The target is a fumarylacetoacetase-like C-terminal domain-containing protein from Hyphomicrobiales.

Target sequence: MLNQENLTAIKIAIEKEIKLGKKQVGWKLGFGSQAGLKALGINRPLIGALFDSGEIRSNTKIDLEAVIEPRVEAELAAHISSDIPSDATFDQIKNCISSLVAGIEFVDFHSPPKSPAFVLSENIYQRGWIVDVDKRTGWGDGVNNCQITATMGPERWEPFENIETLIGTLEDNFGECNLVANQLGRGILRDDVILLGSMFPPHPVNMSDFVVSMNGSEIALGFKS

Starting minibinder sequence: HLSDADKWLIKVLLFFVELDHRHKFNDFKKQLLEDGEIDEDTPESEIKEMFRDEYKDELADEFRDAIEEVVDEDEVEEVFEEFGEEALDDFFN

Predicted complex (target, then binder):
Amino acid sequence: MLNQENLTAIKIAIEKEIKLGKKQVGWKLGFGSQAGLKALGINRPLIGALFDSGEIRSNTKIDLEAVIEPRVEAELAAHISSDIPSDATFDQIKNCISSLVAGIEFVDFHSPPKSPAFVLSENIYQRGWIVDVDKRTGWGDGVNNCQITATMGPERWEPFENIETLIGTLEDNFGECNLVANQLGRGILRDDVILLGSMFPPHPVNMSDFVVSMNGSEIALGFKS
Amino acid sequence: HLSDADKWLIKVLLFFVELDHRHKFNDFKKQLLEDGEIDEDTPESEIKEMFRDEYKDELADEFRDAIEEVVDEDEVEEVFEEFGEEALDDFFN
């Protein structure tokens, strides 16, 4: 999403966080599902930023006191092993991937997503994120080895057979992320984390832990009032 | 006969319609407070009933429009009965 209004909106949002002393540690894709694209009238996902201050340790219980419309999302995430060239092909991008792992995003939909620029001005509603540890497995089979399950109390989400029909192809998503990241003057850097989009609809929170598993490893987020 | 992918797409589309109306509800409540038609002690259930009287048909129609993005026109009411009526009930209760 390379129009000037959108780039300005996310650039200002990032600069605001940096002025507060926060360090950017990655990127996130949002509204990239067919439903998200339709909701905003866009044809590519929105690219937001991840900050060190937003990282939550797995199994933390977070306080909901100041949160208006909290939701959790189970996501595919990538750890980056080396800087991605600005003109990288997808094969080059794959060589920069340290692992694909499970992620959790905690969001607050405190206001309606009335335009792409507005959503970007809010850093795509993010309030926090968890990413599983770097497995150092490389790209491997890519999406073919990414079977994410989730639970919240008695509710269970089964793995989605064709992730790329839901979140877009990994080639298109990494390509868009790399393009936008370089337009913003930073790029995708070694040790970055990338959240590639939600596997399931955003889900309301409750007092049960939200547990996300992939390939025998799990991460969790809990809540307190 | 909805696929699992179509069910999830419908749920996400309904979520965005619902989200828009939750914010409309908050604006509606704020206006009623400013006009003196309710006070801080008015139960939210009463305010939701007032909102239902004004906006339920619009919300239901928007849910139908969202469902039509995924299914053919002649299937919309069946799918609305399965997914949209539950979403309406959850919104107002």
């Amino acid at each position: 999403m390379l129009n000037q209004e959108n780039l300005t909106a996310i650039k200002i949002a990032i600069e605001k966080e940096i002025k507060l002393g926060k360090k950017q540690v990655g990127w996130k894709l949002g509204f990239g599902s067919q439903a998200g694209l339709k909701a905003l009238g866009i044809n590519r996902p929105l690219i937001g930023a991840l900050f060190d201050s937003g990282e939550i340790r797995s199994n933390t219980k977070i306080d909901l006191e100041a949160v208006i419309e909290p939701r959790v999302e189970a996501e595919l995430a990538a750890h980056i092993s080396s800087d991605i060239p600005s003109d990288a092909t997808f094969d080059q991008i794959k060589n920069c991937i340290s692992s694909l792992v499970a992620g959790i995003e905690f969001v607050d939909f405190h206001s309606p997503p009335k335009s792409p620029a507005f959503v970007l001005s809010e850093n795509i509603y993010q309030r926090g994120w968890i990413v599983d540890v770097d497995k150092r497995t490389g790209w491997g089979d890519g999406v073919n080895n990414c079977q994410i399950t989730a639970t919240m109390g008695p509710e269970r989400w089964e793995p989605f057979e064709n992730i790329e029909t839901l979140i877009g192809t990994l080639e298109d998503n990494f390509g868009e992320c790399n393009l936008v990241a370089n337009q913003l003057g930073r790029g995708i850097l070694r040790d970055d984390v990338i959240l590639l989009g939600s596997m399931f609809p955003p889900h309301p929170v409750n007092m049960s832990d939200f547990v996300v598993s992939m390939n025998g490893s799990e991460i969790a987020l809990g809540f307190k009032s | 006969h909805l696929s699992d992918a179509d069910k999830w797409l419908i749920k996400v589309l309904l979520f965005f319609v619902e989200l828009d109306h939750r914010h409309k509800f908050n604006d509606f409540k704020k206006q009623l407070l400013e006009d003196g038609e309710i006070d801080e002690d008015t139960p939210e259930s009463e305010i939701k009933e007032m909102f239902r009287d004004e906006y339920k048909d619009e919300l239901a129609d928007e849910f139908r429009d969202a469902i039509e993005e995924v299914v053919d026109e002649d299937e919309v009411e069946e799918v609305f009965e399965e997914f949209g009526e539950e979403a309406l009930d959850d919104f107002f209760n």

Every structure here, and every gain, loss or tie in binding, is computed rather than measured.

We begin with the swap L19R in the binder's first helix, and computed binding goes down. In the parent sequence, meaning the best design so far, L19 rests against the target's F109 and P113. With arginine there, the binder cannot be placed reliably. A long, charged side chain probably suits this nonpolar patch poorly.

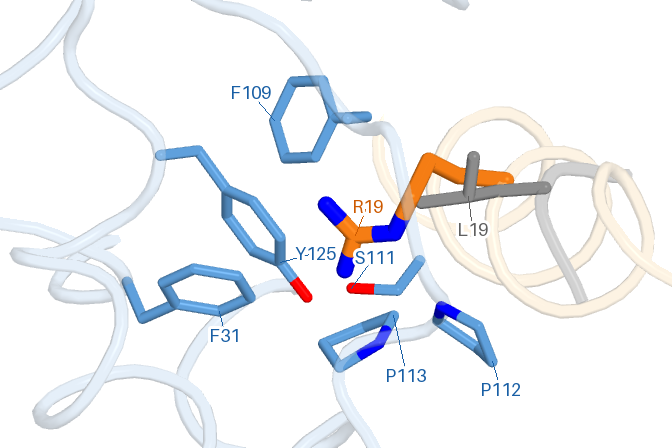
L19R is laid onto the parent's pose, with the old side chain gray, the new one orange, and target residues F31, F109, S111, P112, P113 and Y125 blue. These views use one predicted model apiece and draw its polar contacts as dashes; the text counts only contacts that most of the models share.

The next design, A5G+F16L+R22Y, is expected to be a weaker binder. In the parent, A5 grazes target F160, F16 lies against target F31, G36 and A39, and R22 meets target E69. The variant has no dependable pose to compare. Glycine may loosen the helix, or leucine may fill less space than the ring did, but we cannot separate the three swaps.

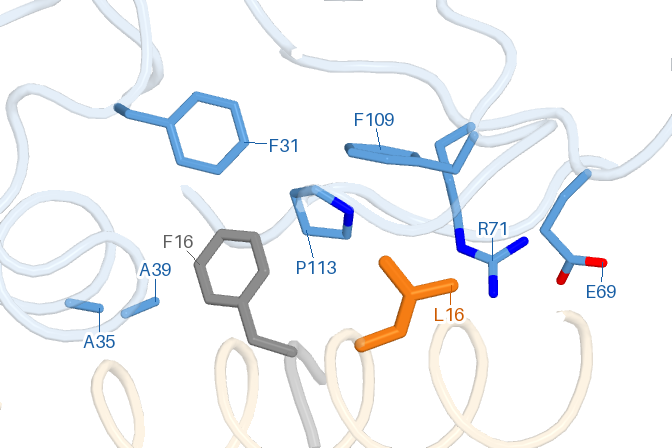
F16L is shown with target residues F31, A35, A39, E69, R71, F109 and P113.

With L19F, the modelled interaction gets weaker. Leucine's fit against target F109 and P113 gives way to an uncertain placement of the binder. Phenylalanine is hydrophobic too, so size and shape seem to matter here.

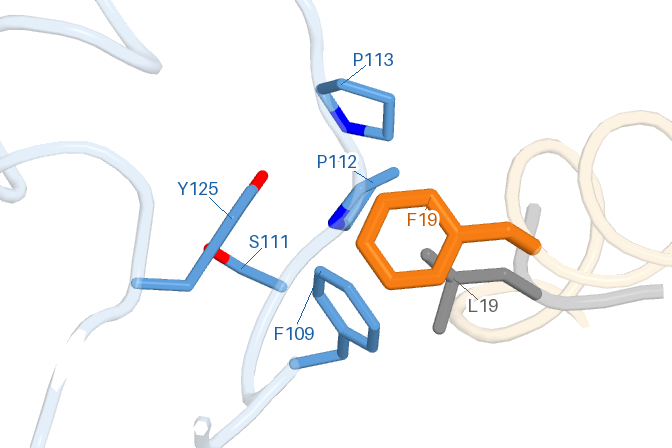
L19F appears beside target residues F109, S111, P112, P113 and Y125.

Now take N26R: computed binding goes up sharply. N26, further along the first helix, has no lasting contact with the target. Arginine reaches target I68 and E69, lying against both, hydrogen bonding to the I68 backbone and forming a salt bridge with E69. Its length and positive charge probably explain the gain. This design becomes the parent sequence.

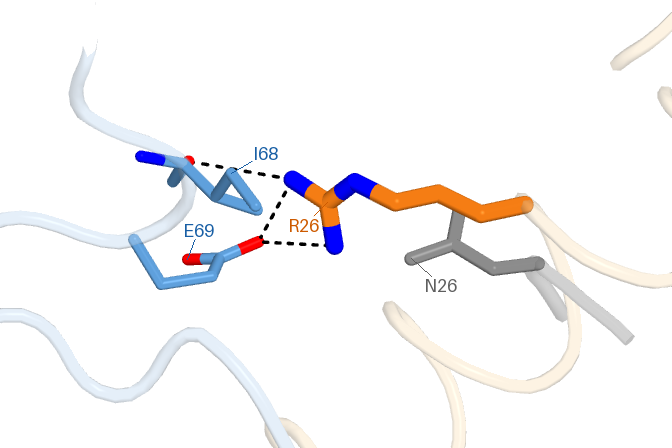
N26R is drawn with target residues I68 and E69.

D20E leaves predicted binding about the same. The binder's D20 only brushes target P112, and the longer glutamate settles against it. That closer contact brings no evident benefit, so the parent keeps D20.

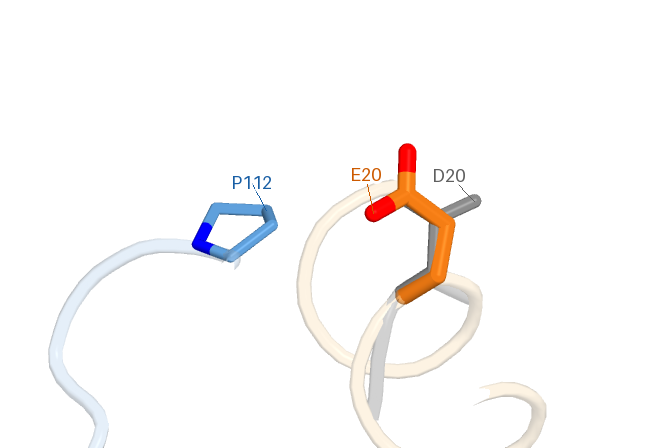
D20E is seen next to target residue P112.

The swap F15W is expected to hurt. F15, midway along the first helix, sits against target R71, F109 and P202, and tryptophan keeps the same partners. Elsewhere, binder L9 gains contact with target Q34, while the binder's own E69, on its second helix, loses packing against target K38. The larger ring may shift the binder, though the local contacts do not explain the result.

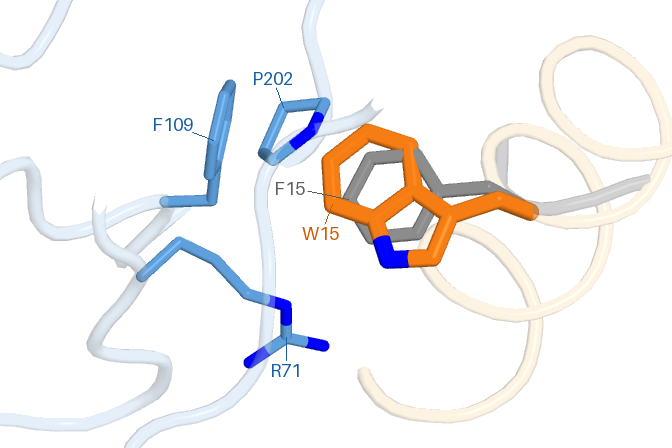
F15W is shown among target residues R71, F109 and P202.

For L13R, the modelled interaction gets weaker. The binder's L13 leans on K38 and A39 in a target helix, whereas arginine only skims K38. Lost nonpolar packing is a likely cause, and a positive charge near lysine may add to it.

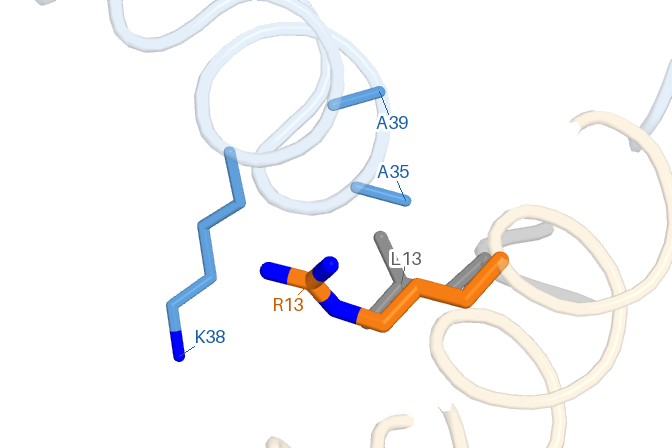
L13R appears with target residues A35, K38 and A39.

When we combine D4T+V12M+R22T, computed binding goes down. Each position keeps its target neighbours: F160 for residue 4, A35 and P201 for residue 12, and E69 for residue 22. Threonine removes a like charge near target R71, but among other shifts, binder R26 stops packing against target I68. That loss or methionine's bulk could matter, though no swap is isolated.

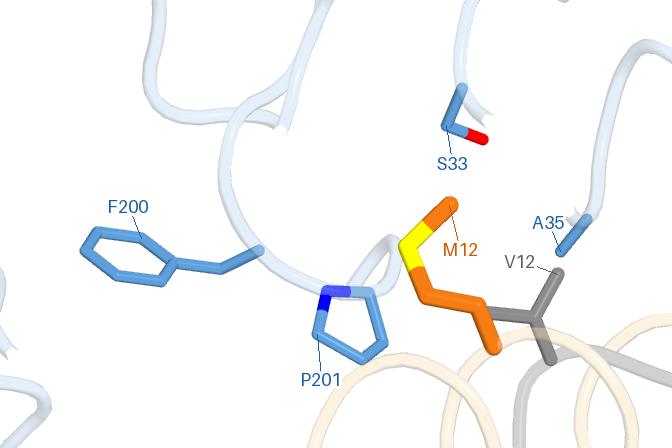
V12M is drawn with target residues S33, A35, F200 and P201.

The design W8F+R26N+V76A is expected to be a much weaker binder. Phenylalanine keeps tryptophan's contacts with target F160, L166, M199, F200 and P201. Position 76, on the binder's third helix, makes no steady target contact either way. Returning to N26, however, gives up the hydrogen bond to target I68 and the salt bridge to target E69. Given what N26R does alone, that reversal is the likeliest cause.

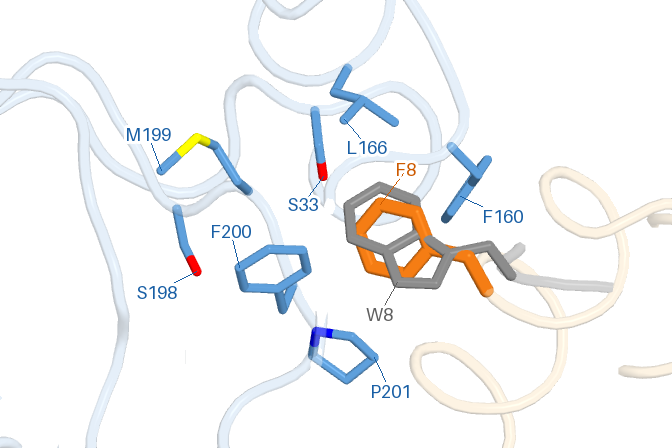
W8F is shown with target residues S33, F160, L166, S198, M199, F200 and P201.

With L19Q, computed binding falls steeply. In the current parent, L19 touches target E69 and F109; with glutamine, no trustworthy arrangement of the complex emerges. Charged, aromatic and neutral polar replacements have all lost ground, which suggests that this spot needs both leucine's shape and its nonpolar character.

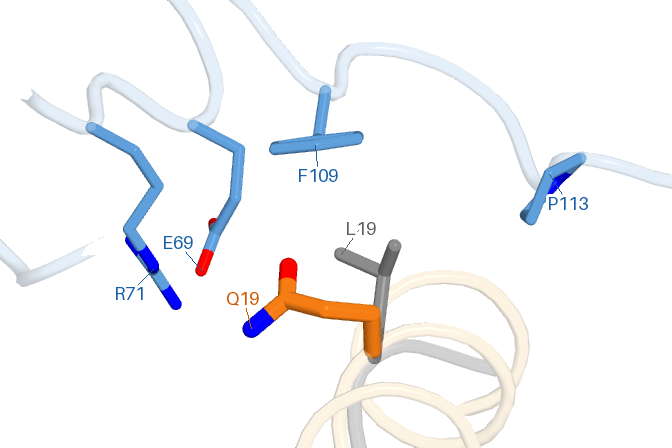
L19Q appears among target residues E69, R71, F109 and P113.

Next comes D4M+W8H+F16M, and the modelled interaction gets stronger. M4 lies against target F160 as aspartate did, plausibly a better match for an aromatic ring. H8 keeps target F160, L166, F200 and P201 but lacks tryptophan's contact with M199. M16 retains phenylalanine's target partners, F31, A39 and P113. The contacts change too little to explain the gain, and no single swap can take the credit. All three pass into the parent sequence.

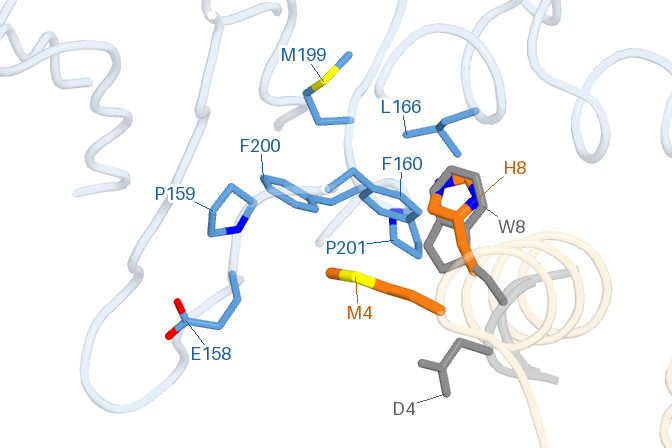
W8H and D4M are drawn with target residues E158, P159, F160, L166, M199, F200 and P201.

The swap V12G is expected to help. Valine presses against target A35 and P201, which glycine hardly reaches. Meanwhile, binder H8 trades its packing against target P201 for a hydrogen bond to the backbone of target M199. Glycine usually costs a helix some stability, but here removing the side chain may let H8 settle into a better position. G12 is carried forward.

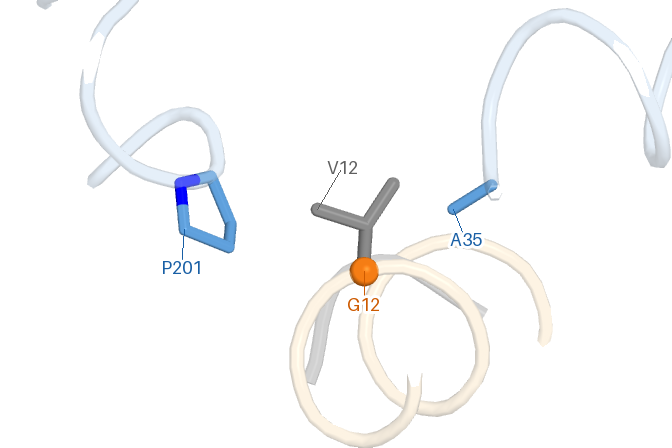
V12G is seen beside target residues A35 and P201.

With R22I, computed binding goes down. Isoleucine still touches target E69, and it removes the positive charge near target R71. Yet binder E18 loses its salt bridge to R71, and binder R26 loses its packing against target I68. R22 seems to support these neighbouring interactions, perhaps outweighing any repulsion.

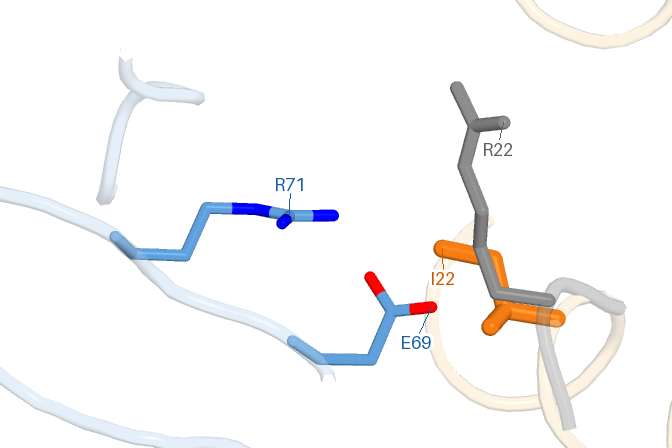
R22I is shown with target residues E69 and R71.

In the design G12I+F15I+L19V, the modelled interaction gets far weaker. I12 restores packing against target A35 and P201, while binder H8 loses its hydrogen bond to target M199. I15 keeps target P202 but loses R71 and F109, and V19 keeps target F109 but loses P113. Added bulk at 12 and reduced reach at 15 and 19 could each contribute.

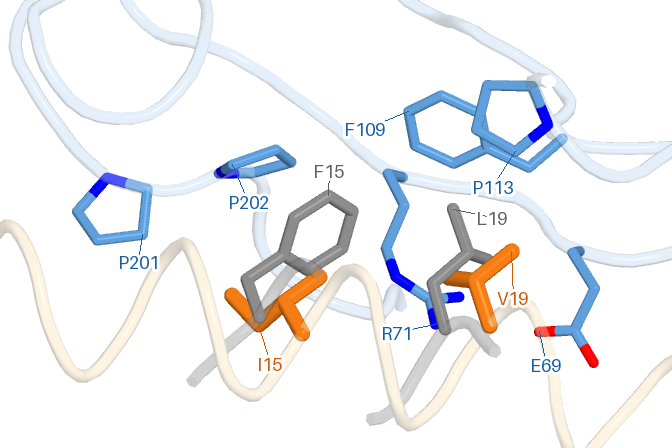
F15I and L19V appear with target residues E69, R71, F109, P113, P201 and P202.

F25Y makes essentially no difference to computed binding. Neither ring at this first-helix position holds a contact with the target, so the added hydroxyl presumably has nothing there to engage. The parent keeps F25.

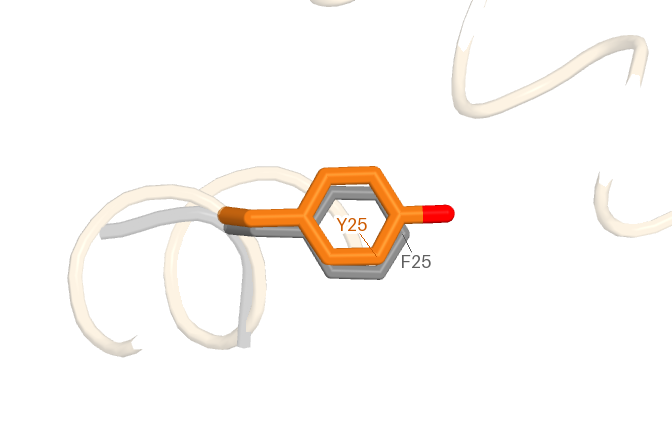
F25Y is shown with no target residue close enough to draw.

The best design overall carries D4M+W8H+V12G+F16M+N26R. It is expected to be a much stronger binder than the start, and its interface is predicted with confidence.

Its sequence is: HLSMADKHLIKGLLFMVELDHRHKFRDFKKQLLEDGEIDEDTPESEIKEMFRDEYKDELADEFRDAIEEVVDEDEVEEVFEEFGEEALDDFFN

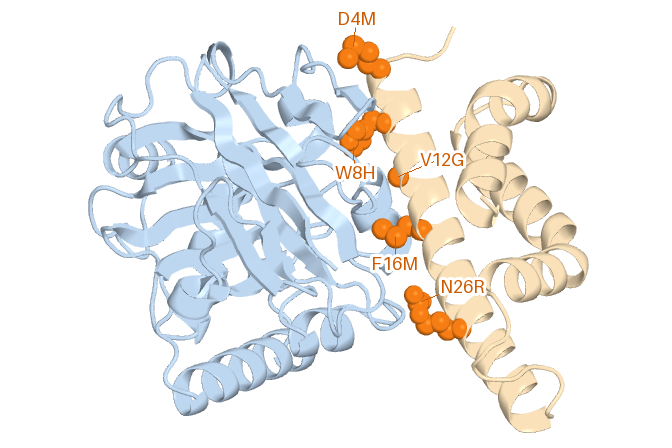
The whole final complex shows the target in pale blue and the binder in pale orange, with side chains that differ from the start as orange spheres.

So what does this target want from a binder? The predictions favor one main helix with a nonpolar middle: phenylalanine at 15 against target R71, F109 and P202, leucine at 19 against target F109 and P113, and L9, L13 and M16 along the target's Q34, A35 and A39.

Toward the start of that helix, they favor M4 against target F160, and glycine at 12 alongside an H8 that hydrogen bonds to the target's M199 backbone. M4, H8 and M16 are supported only as a group.

Toward the other end, they favor polar side chains with reach, above all arginine at 26 for the target's I68 backbone and E69 carboxylate. R22 stays beside it, E18 pairs with target R71, and H23 hydrogen bonds to the target's F109 backbone. From the second helix, the binder's E69 pairs with target K38.

The predictions argue against arginine at 13, tryptophan at 15, isoleucine at 22, replacing leucine at 19, and probably bulk at 12. They also favor judging a swap by the whole interface, because a side chain can keep its own contacts while its neighbours lose theirs.